# Side-chain swaps in a minibinder against a CopG domain protein

The target is the ribbon-helix-helix protein CopG domain-containing protein from Candidatus Pacearchaeota.

Target sequence: MDRPITTRIPEEFLARIKELAERENLDTSAVIRRLLARALEEEKFKITLEKLSLHKISISQAAKILNISIWEMLEIAKENNLDWTGYDEKELEHDLRVLGR

Starting binder sequence: GLYDKADRLLQAILFILVKVPEWAEEHKDDGNEEGERLVPELMTMGDKLYGMIMRVMAMVKEGDPDAPALYDEVYEQLAEAVKLYIELMHQ

Modelled complex:
């Protein structure tokens, strides 16, 4: 269900939105919704990578948030040079002792 | 709960599956016979463990009462894999 929202924007932004609307043969509301959706997806992506790099979420959890496979998430982590585990061999052994209880 | 514990085992399994090929690539020209033996063994173990832990997580979501037993089996085999991984890192 769509809900209205009102805000003030710089005149330059409005002019750029109108240019996009004309170029794409869309009304300005459609352009605004498209741009907002794109920006929110980009923010979700950034926040997810940040949480992963801070080890607040696992690879599996990140993959679920972004609606992709674990293997795609691992590739994204590699492409972004993320240390998604925070493990060294000592921490791996410690975690296993705790989990085996 | 059990799902969270299984997810942490999955994280460790994925760590091995990523790090072992990286080790192999970094050391491919070293003539290290023990490393060349350990790499395929670790990858086989990791692939098996991945399938098993994904099954555990599915069983937990379904409420399958046998999930804890399979979790324990994954834990025991992962402990062996970690021992071999550490051996590889000391090559």
């Amino acid at each position: 269900m769509d809900r209205p929202i009102t805000t003030r924007i710089p005149e330059e932004f409005l002019a750029r939105i109108k240019e996009l609307a004309e170029r794409e043969n869309l009304d300005t509301s459609a352009v605004i919704r498209r741009l907002l959706a794109r920006a929110l997806e980009e923010e979700k992506f950034k926040i997810t990578l940040e949480k992963l790099s801070l080890h607040k979420i696992s690879i599996s959890q990140a993959a679920k948030i972004l609606n992709i496979s674990i293997w795609e998430m691992l590739e994204i982590a590699k492409e972004n040079n993320l240390d998604w585990t925070g493990y060294d061999e000592k921490e791996l052994e410690h975690d296993l002792r705790v989990l085996g209880r | 709960g059990l799902y969270d514990k299984a997810d942490r085992l999955l994280q460790a399994i994925l760590f091995i599956l990523v790090k072992v090929p990286e080790w192999a690539e970094e050391h491919k020209d070293d003539g290290n016979e023990e490393g060349e033996r350990l790499v395929p063994e670790l990858m086989t173990m990791g692939d098996k463990l991945y399938g098993m832990i994904m099954r555990v997580m599915a069983m937990v979501k379904e409420g399958d009462p046998d999930a804890p037993a399979l979790y324990d089996e994954v834990y025991e085999q992962l402990a062996e894999a970690v021992k071999l991984y550490i051996e590889l890192m000391h090559q």

All structures and outcomes described here are computed predictions, not measurements.

## Trial 1: Asp7→Ser

With Asp7→Ser, the design ranks far lower than the starting binder, which remains the incumbent. Asp7, on the binder's first helix, hydrogen-bonds to target Ser58. Serine is shorter and uncharged and may not sustain that bond, but the variant cannot be placed reliably on the target, so this is an inference.

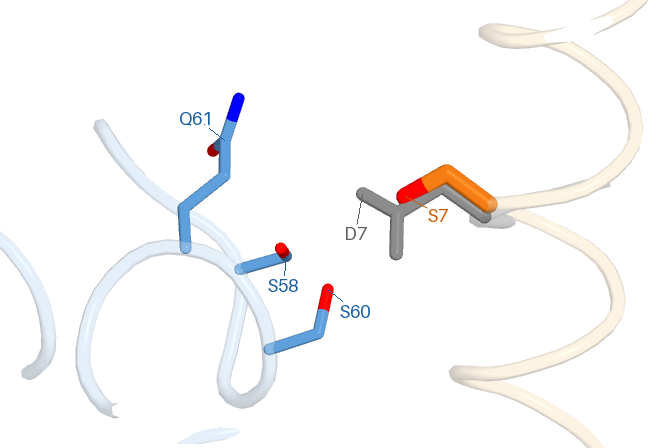
Asp7→Ser beside target Ser58, Ser60 and Gln61, with the old side chain in gray, the new one in orange and target residues in blue. In every panel, a dashed line is a polar contact in that particular model; the discussion ignores those that don't recur across predictions.

## Trial 2: Gln11→Thr/Met89→Arg

Gln11→Thr/Met89→Arg is more likely to bind, by the model, and becomes the incumbent. On helix 1, Gln11 lies against target Ser58 and Trp84 and hydrogen-bonds to the backbone of Ile59 and Trp84. The compact threonine rests instead on target Thr85 and Tyr87, while binder Leu14 loses target Ile59. On helix 3, Arg89 settles against target Glu89, which methionine only grazes. Their opposite charges may help, but this trial cannot divide the credit between the swaps.

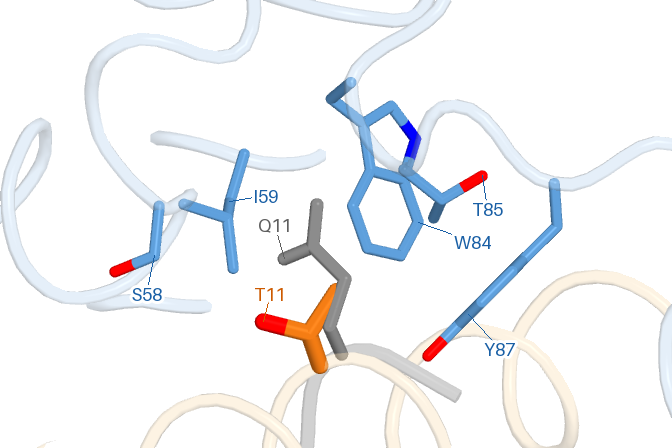
Gln11→Thr with target Ser58, Ile59, Trp84, Thr85 and Tyr87.

## Trial 3: Ala12→Met/Phe15→His

Ala12→Met/Phe15→His ranks about level with the incumbent and is not kept. On helix 1, Ala12 hardly reaches target Tyr87, whereas methionine extends across Tyr87, Leu92, Asp95 and Leu96. A turn along, His15 keeps phenylalanine's contacts with target Thr85 and Tyr87 and adds a hydrogen bond to Thr85, but gives up Leu92. Binder Arg89 also forms a salt bridge with target Glu89. The gains and the loss may offset each other.

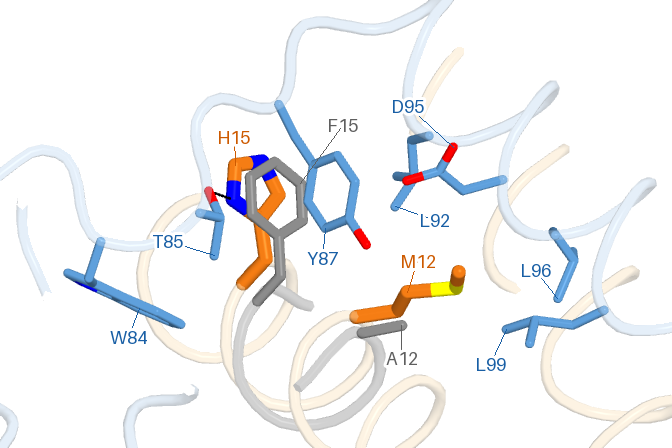
Ala12→Met/Phe15→His among target residues including Thr85, Tyr87, Leu92, Asp95 and Leu96.

## Trial 4: Asp7→Leu/Ala12→Ile

The model finds Asp7→Leu/Ala12→Ile far less likely to bind, so the incumbent stands. No dependable bound structure emerges. Leucine's side chain cannot make aspartate's hydrogen bond to target Ser58, which suggests the same problem as in trial 1. The branched isoleucine could also fit poorly beside target Tyr87.

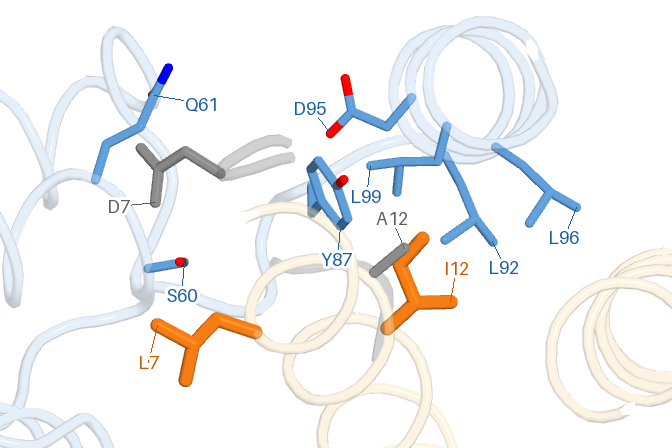
Asp7→Leu/Ala12→Ile with target residues including Ser60, Gln61, Tyr87 and Leu92.

## Trial 5: Ala12→Phe/Lys19→Tyr

Ala12→Phe/Lys19→Tyr ranks lower and is set aside. Phe12 spreads over target Tyr87, Leu92, Asp95, Leu96 and Leu99, but binder Phe15 loses its hold on Tyr87. A rigid ring at position 12 may crowd its neighbour even while covering more of the target. Binder position 19 makes no lasting contact as lysine or tyrosine, though a contribution from that swap cannot be excluded.

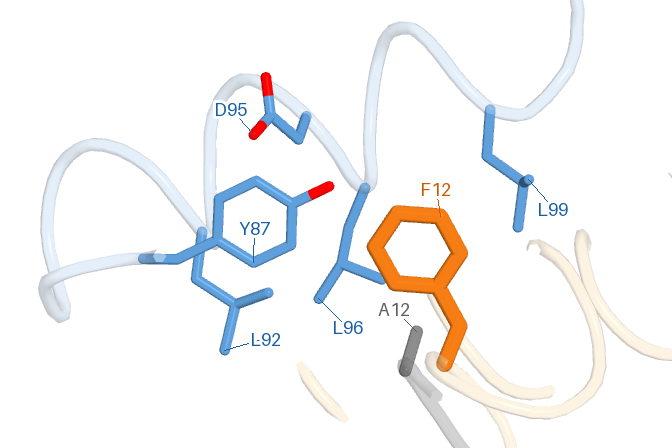
Ala12→Phe with target Tyr87, Leu92, Asp95, Leu96 and Leu99.

## Trial 6: Leu14→Tyr/Tyr75→Thr

After Leu14→Tyr/Tyr75→Thr, the design ranks far lower, and neither swap is retained. In the incumbent, Leu14 on helix 1 nestles among target Ile70, Trp71 and Trp84, and Tyr75 on helix 3 lies over target Gly100. The variant's placement is too uncertain to read contacts from. Tyrosine may be too large or polar for the hydrophobic cluster, threonine may be too short to replace a ring, or both.

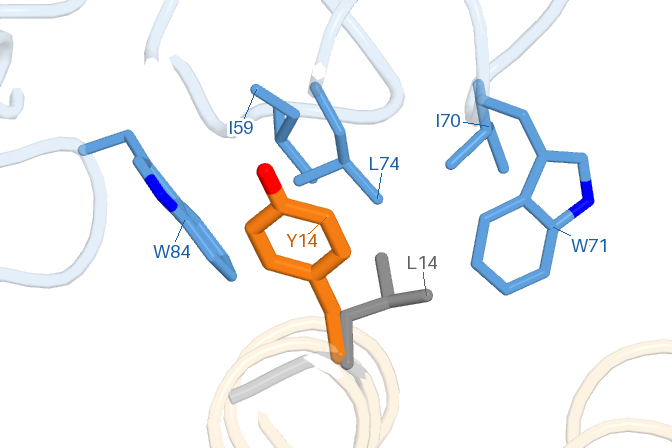
Leu14→Tyr, with the variant laid onto the earlier design's pose, beside target Ile59, Ile70, Trp71, Leu74 and Trp84.

## Trial 7: Phe15→Tyr

Phe15→Tyr leaves the ranking essentially unchanged, and the incumbent keeps phenylalanine. The new ring still meets target Thr85 and Leu92, although it no longer leans on Tyr87. The site seems to tolerate an added hydroxyl without rewarding it.

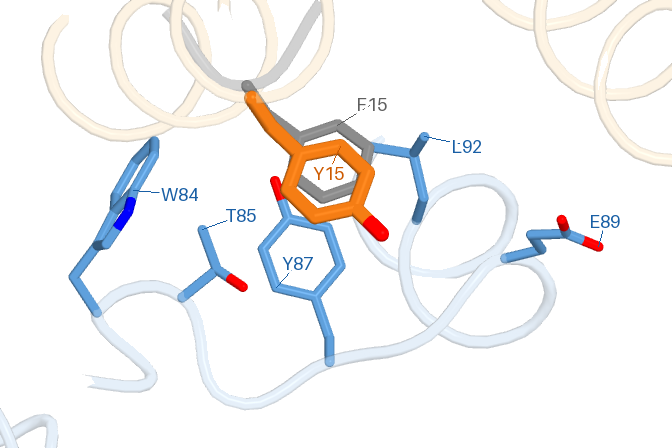
Phe15→Tyr with target Trp84, Thr85, Tyr87, Glu89 and Leu92.

## Trial 8: Asp7→Thr/Lys61→Tyr

By the model, Asp7→Thr/Lys61→Tyr is much less likely to bind, and it is dropped. Thr7 loses the hydrogen bond to target Ser58. On helix 2, Tyr61 removes a positive charge near target Lys64, seemingly a relief, but finds no stable partner.

The whole binder shifts. Its Leu14 leaves target Ile70 and Trp71, its Phe15 trades target Thr85 for Asp88, and its Leu10 and Val18 pick up target Leu74 and Asp83, respectively. Together with the serine and leucine results, this suggests that Asp7 helps hold helix 1 in register.

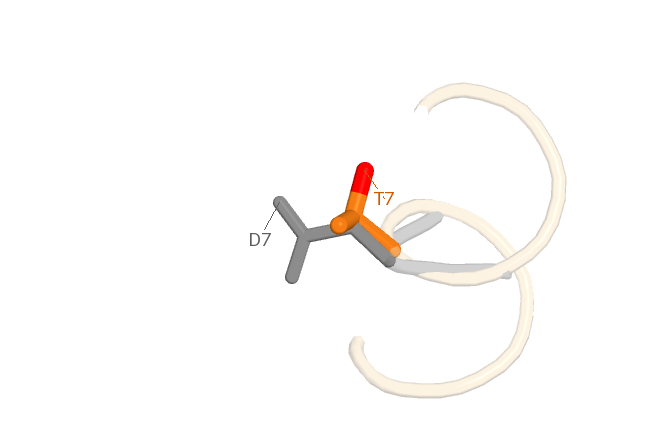
Asp7→Thr, with the old binder laid onto the new pose and no target residue near enough to draw.

## Trial 9: Ile86→Val/Arg89→Ser

Ile86→Val/Arg89→Ser makes little difference to the ranking and is not adopted. Near the end of helix 3, valine preserves isoleucine's contact with target Glu93, while serine falls short of target Glu89. The arginine's contact therefore looks dispensable.

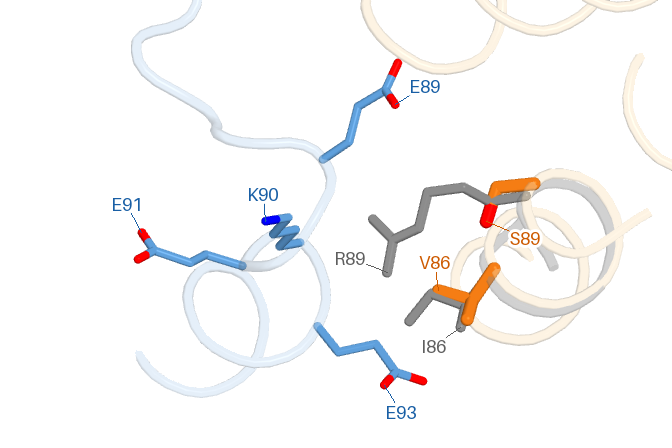
Ile86→Val/Arg89→Ser facing target Glu89, Lys90, Glu91 and Glu93.

## Trial 10: Lys19→Gln/Arg89→Met

The model rates Lys19→Gln/Arg89→Met about as likely to bind as the incumbent, which stays. Binder position 19 again has no consistent partner, and the restored methionine lies against target Glu89 as arginine does. This hints that Thr11 matters more to the gain in trial 2, though that swap is not tested alone.

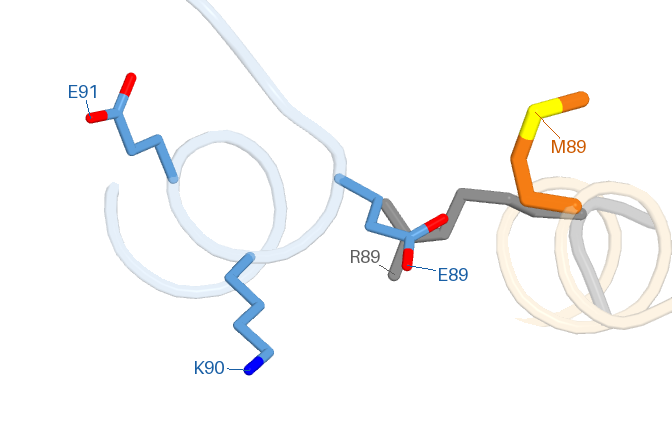
Arg89→Met near target Glu89, Lys90 and Glu91.

## Trial 11: Phe15→Glu/Lys61→Tyr

Phe15→Glu/Lys61→Tyr ranks far below the incumbent and is discarded. Glu15 hydrogen-bonds to target Thr85 and touches Tyr87, but abandons Leu92. Binder Leu14 loses target Trp71, while binder Ile86 gains target Glu89. Putting a charge where a hydrophobic ring sat is a plausible cost. However, Tyr61, again without a partner, also appears in the steep fall of trial 8 and may share the blame.

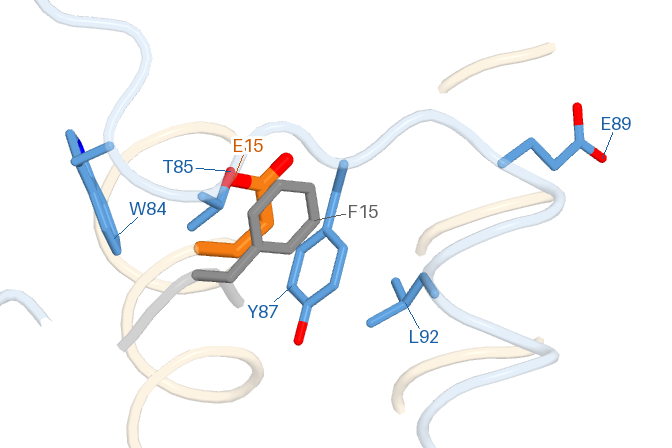
Phe15→Glu with target Trp84, Thr85, Tyr87, Glu89 and Leu92.

## Trial 12: Ala79→Val

The ranking holds steady with Ala79→Val, so alanine stays. This helix 3 position goes from no persistent contact to brushing target Leu96, apparently too little added hydrophobic contact to matter.

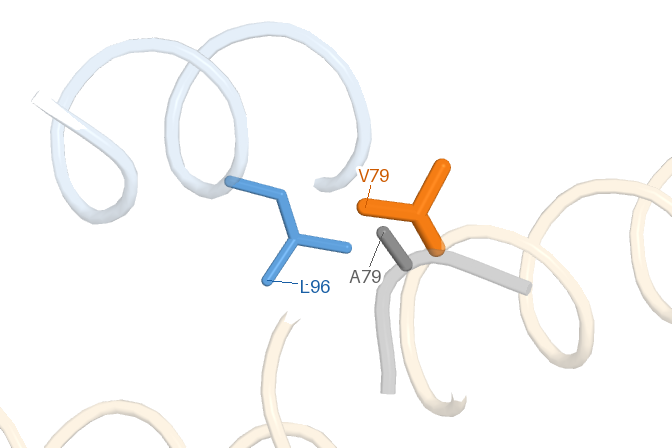
Ala79→Val beside target Leu96.

## Trial 13: Ile16→Val

Ile16→Val ranks about the same as the incumbent and is not carried forward. Neither side chain at this helix 1 position engages the target consistently, which fits the indifference to a slightly smaller residue.

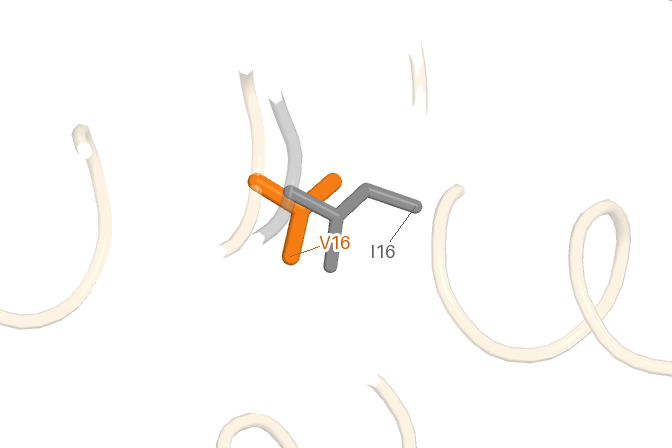
Ile16→Val, with no target residue close enough to show.

## Trial 14: Ala12→Met

Ala12→Met alone ranks higher and becomes the incumbent. Where alanine only skims target Tyr87, methionine lies along Tyr87, Leu92, Asp95 and Leu96. Elsewhere, binder Ile86 gains target Glu89 and binder Val82 loses target Leu92.

A flexible, unbranched chain appears to fill this space without disturbing binder Phe15, unlike the ring in trial 5. The result also suggests that His15 cancels methionine's benefit in trial 3.

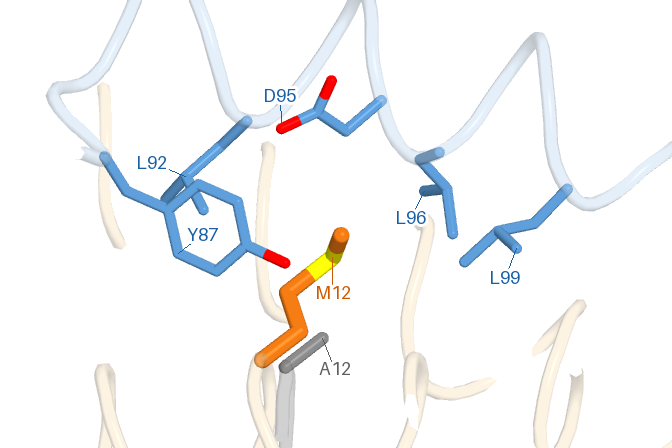
Ala12→Met with target Tyr87, Leu92, Asp95, Leu96 and Leu99.

## Trial 15: Lys5→Met/Val82→Met

With Lys5→Met/Val82→Met, predicted binding is about as likely as before, and the incumbent is unchanged. On helix 1, Met5 rests on target Arg101, replacing lysine's glancing contacts with Leu99 and Arg101. On helix 3, Met82 meets target Leu92 in place of Leu96. Binder Tyr71 and Tyr75 gain target Arg101 and Leu99, respectively, while binder Ile86 loses target Glu89. The contacts seem to rearrange without net benefit.

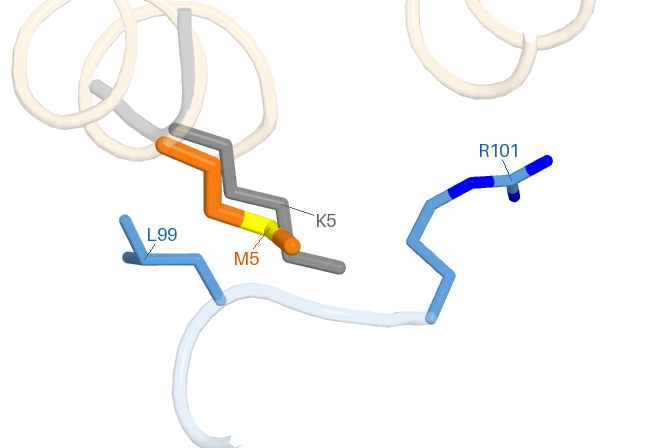
Lys5→Met near target Leu99 and Arg101.

## Trial 16: Val82→Trp/Ile86→His

Val82→Trp/Ile86→His is less likely to bind, by the model, and is not kept. Tryptophan retains valine's contact with target Leu96 and adds Glu89, Leu92 and Glu93, but His86 loses isoleucine's contacts with Glu89 and Glu93. Although binder Tyr75 gains target Leu99, helix 1 loosens: Tyr3 loses its hydrogen bond to target Lys64, Thr11 leaves target Thr85, and Phe15 leaves target Tyr87. Extra bulk on helix 3 may be unsettling the neighbouring helix.

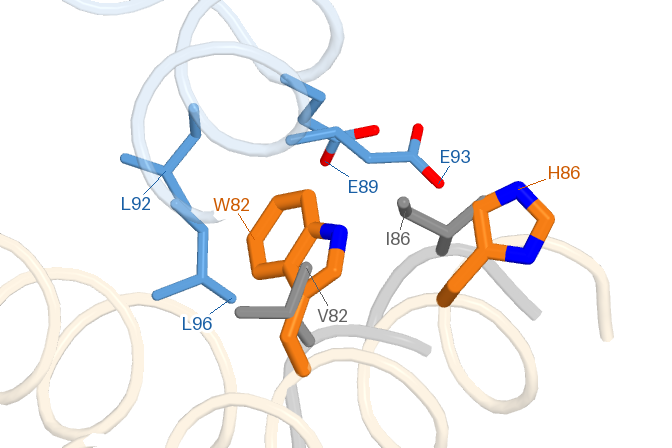
Val82→Trp/Ile86→His facing target Glu89, Leu92, Glu93 and Leu96.

## Trial 17: Phe15→Tyr/Tyr75→Gln

Phe15→Tyr/Tyr75→Gln ranks lower, leaving the incumbent in place. Tyr15 keeps phenylalanine's partners and adds a hydrogen bond to the backbone of target Tyr87. Gln75 touches target Leu99 but forfeits tyrosine's contacts with Leu96 and Gly100 and its hydrogen bond to the Leu96 backbone. Binder Arg8 moves from target Leu99 to Tyr87, and binder Tyr3 and Thr11 lose target Lys64 and Trp84, respectively. Since Phe15→Tyr is neutral on the previous incumbent, losing Tyr75 is the likelier cause.

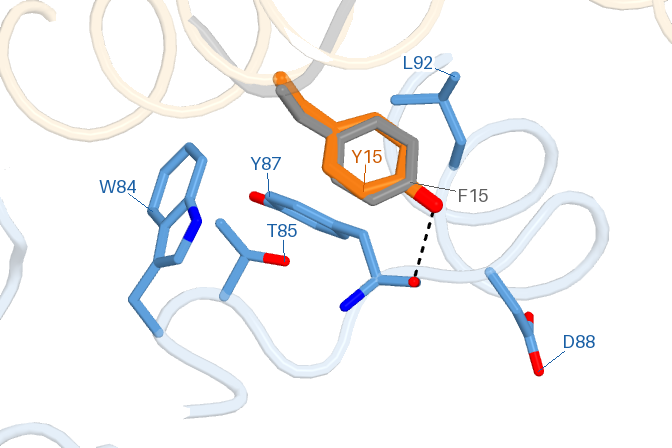
Phe15→Tyr with target Trp84, Thr85, Tyr87, Asp88 and Leu92.

## The resulting design

The best design overall is that of trial 14, carrying Gln11→Thr/Ala12→Met/Met89→Arg. It ranks higher than the start, and its interface is predicted with moderate confidence.

Final binder sequence: GLYDKADRLLTMILFILVKVPEWAEEHKDDGNEEGERLVPELMTMGDKLYGMIMRVMAMVKEGDPDAPALYDEVYEQLAEAVKLYIELRHQ

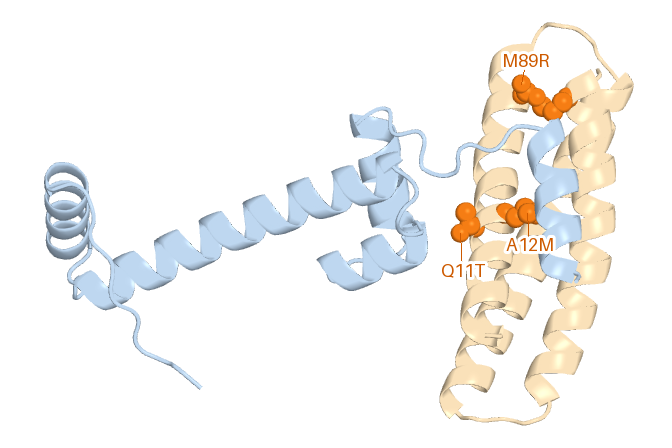
The whole final complex, with the target in pale blue, the binder in pale orange and the side chains that differ from the start as orange spheres.

## What this target wants from a binder

The predictions favor a first helix that combines a polar anchor with a closely fitted, mostly hydrophobic face. Binder Asp7 supplies the anchor at target Ser58, and every variant that replaces it ranks far lower. Flexible Met12, spanning target Tyr87, Leu92, Asp95 and Leu96, gives the only gain traced to a single swap. Around it, the favored binder has compact Thr11, aliphatic Leu14 against target Ile70, Trp71 and Trp84, and a ring at position 15 that reaches target Leu92, either phenylalanine or tyrosine.

On helix 3, the model favors keeping Tyr75 against target Leu96 and Gly100, with modest hydrophobic side chains at binder positions 82 and 86. Binder positions 5, 16, 79 and 89 seem tolerant of the swaps tried.

Replacing binder Asp7 is the clearest thing to avoid. Larger rings at binder positions 12, 14 and 82, a negative charge at 15, tyrosine at 61, histidine at 86 and smaller polar residues at 75 also accompany lower rankings, though only in paired swaps. Added contact appears to pay only when the existing anchors on helix 1 stay seated.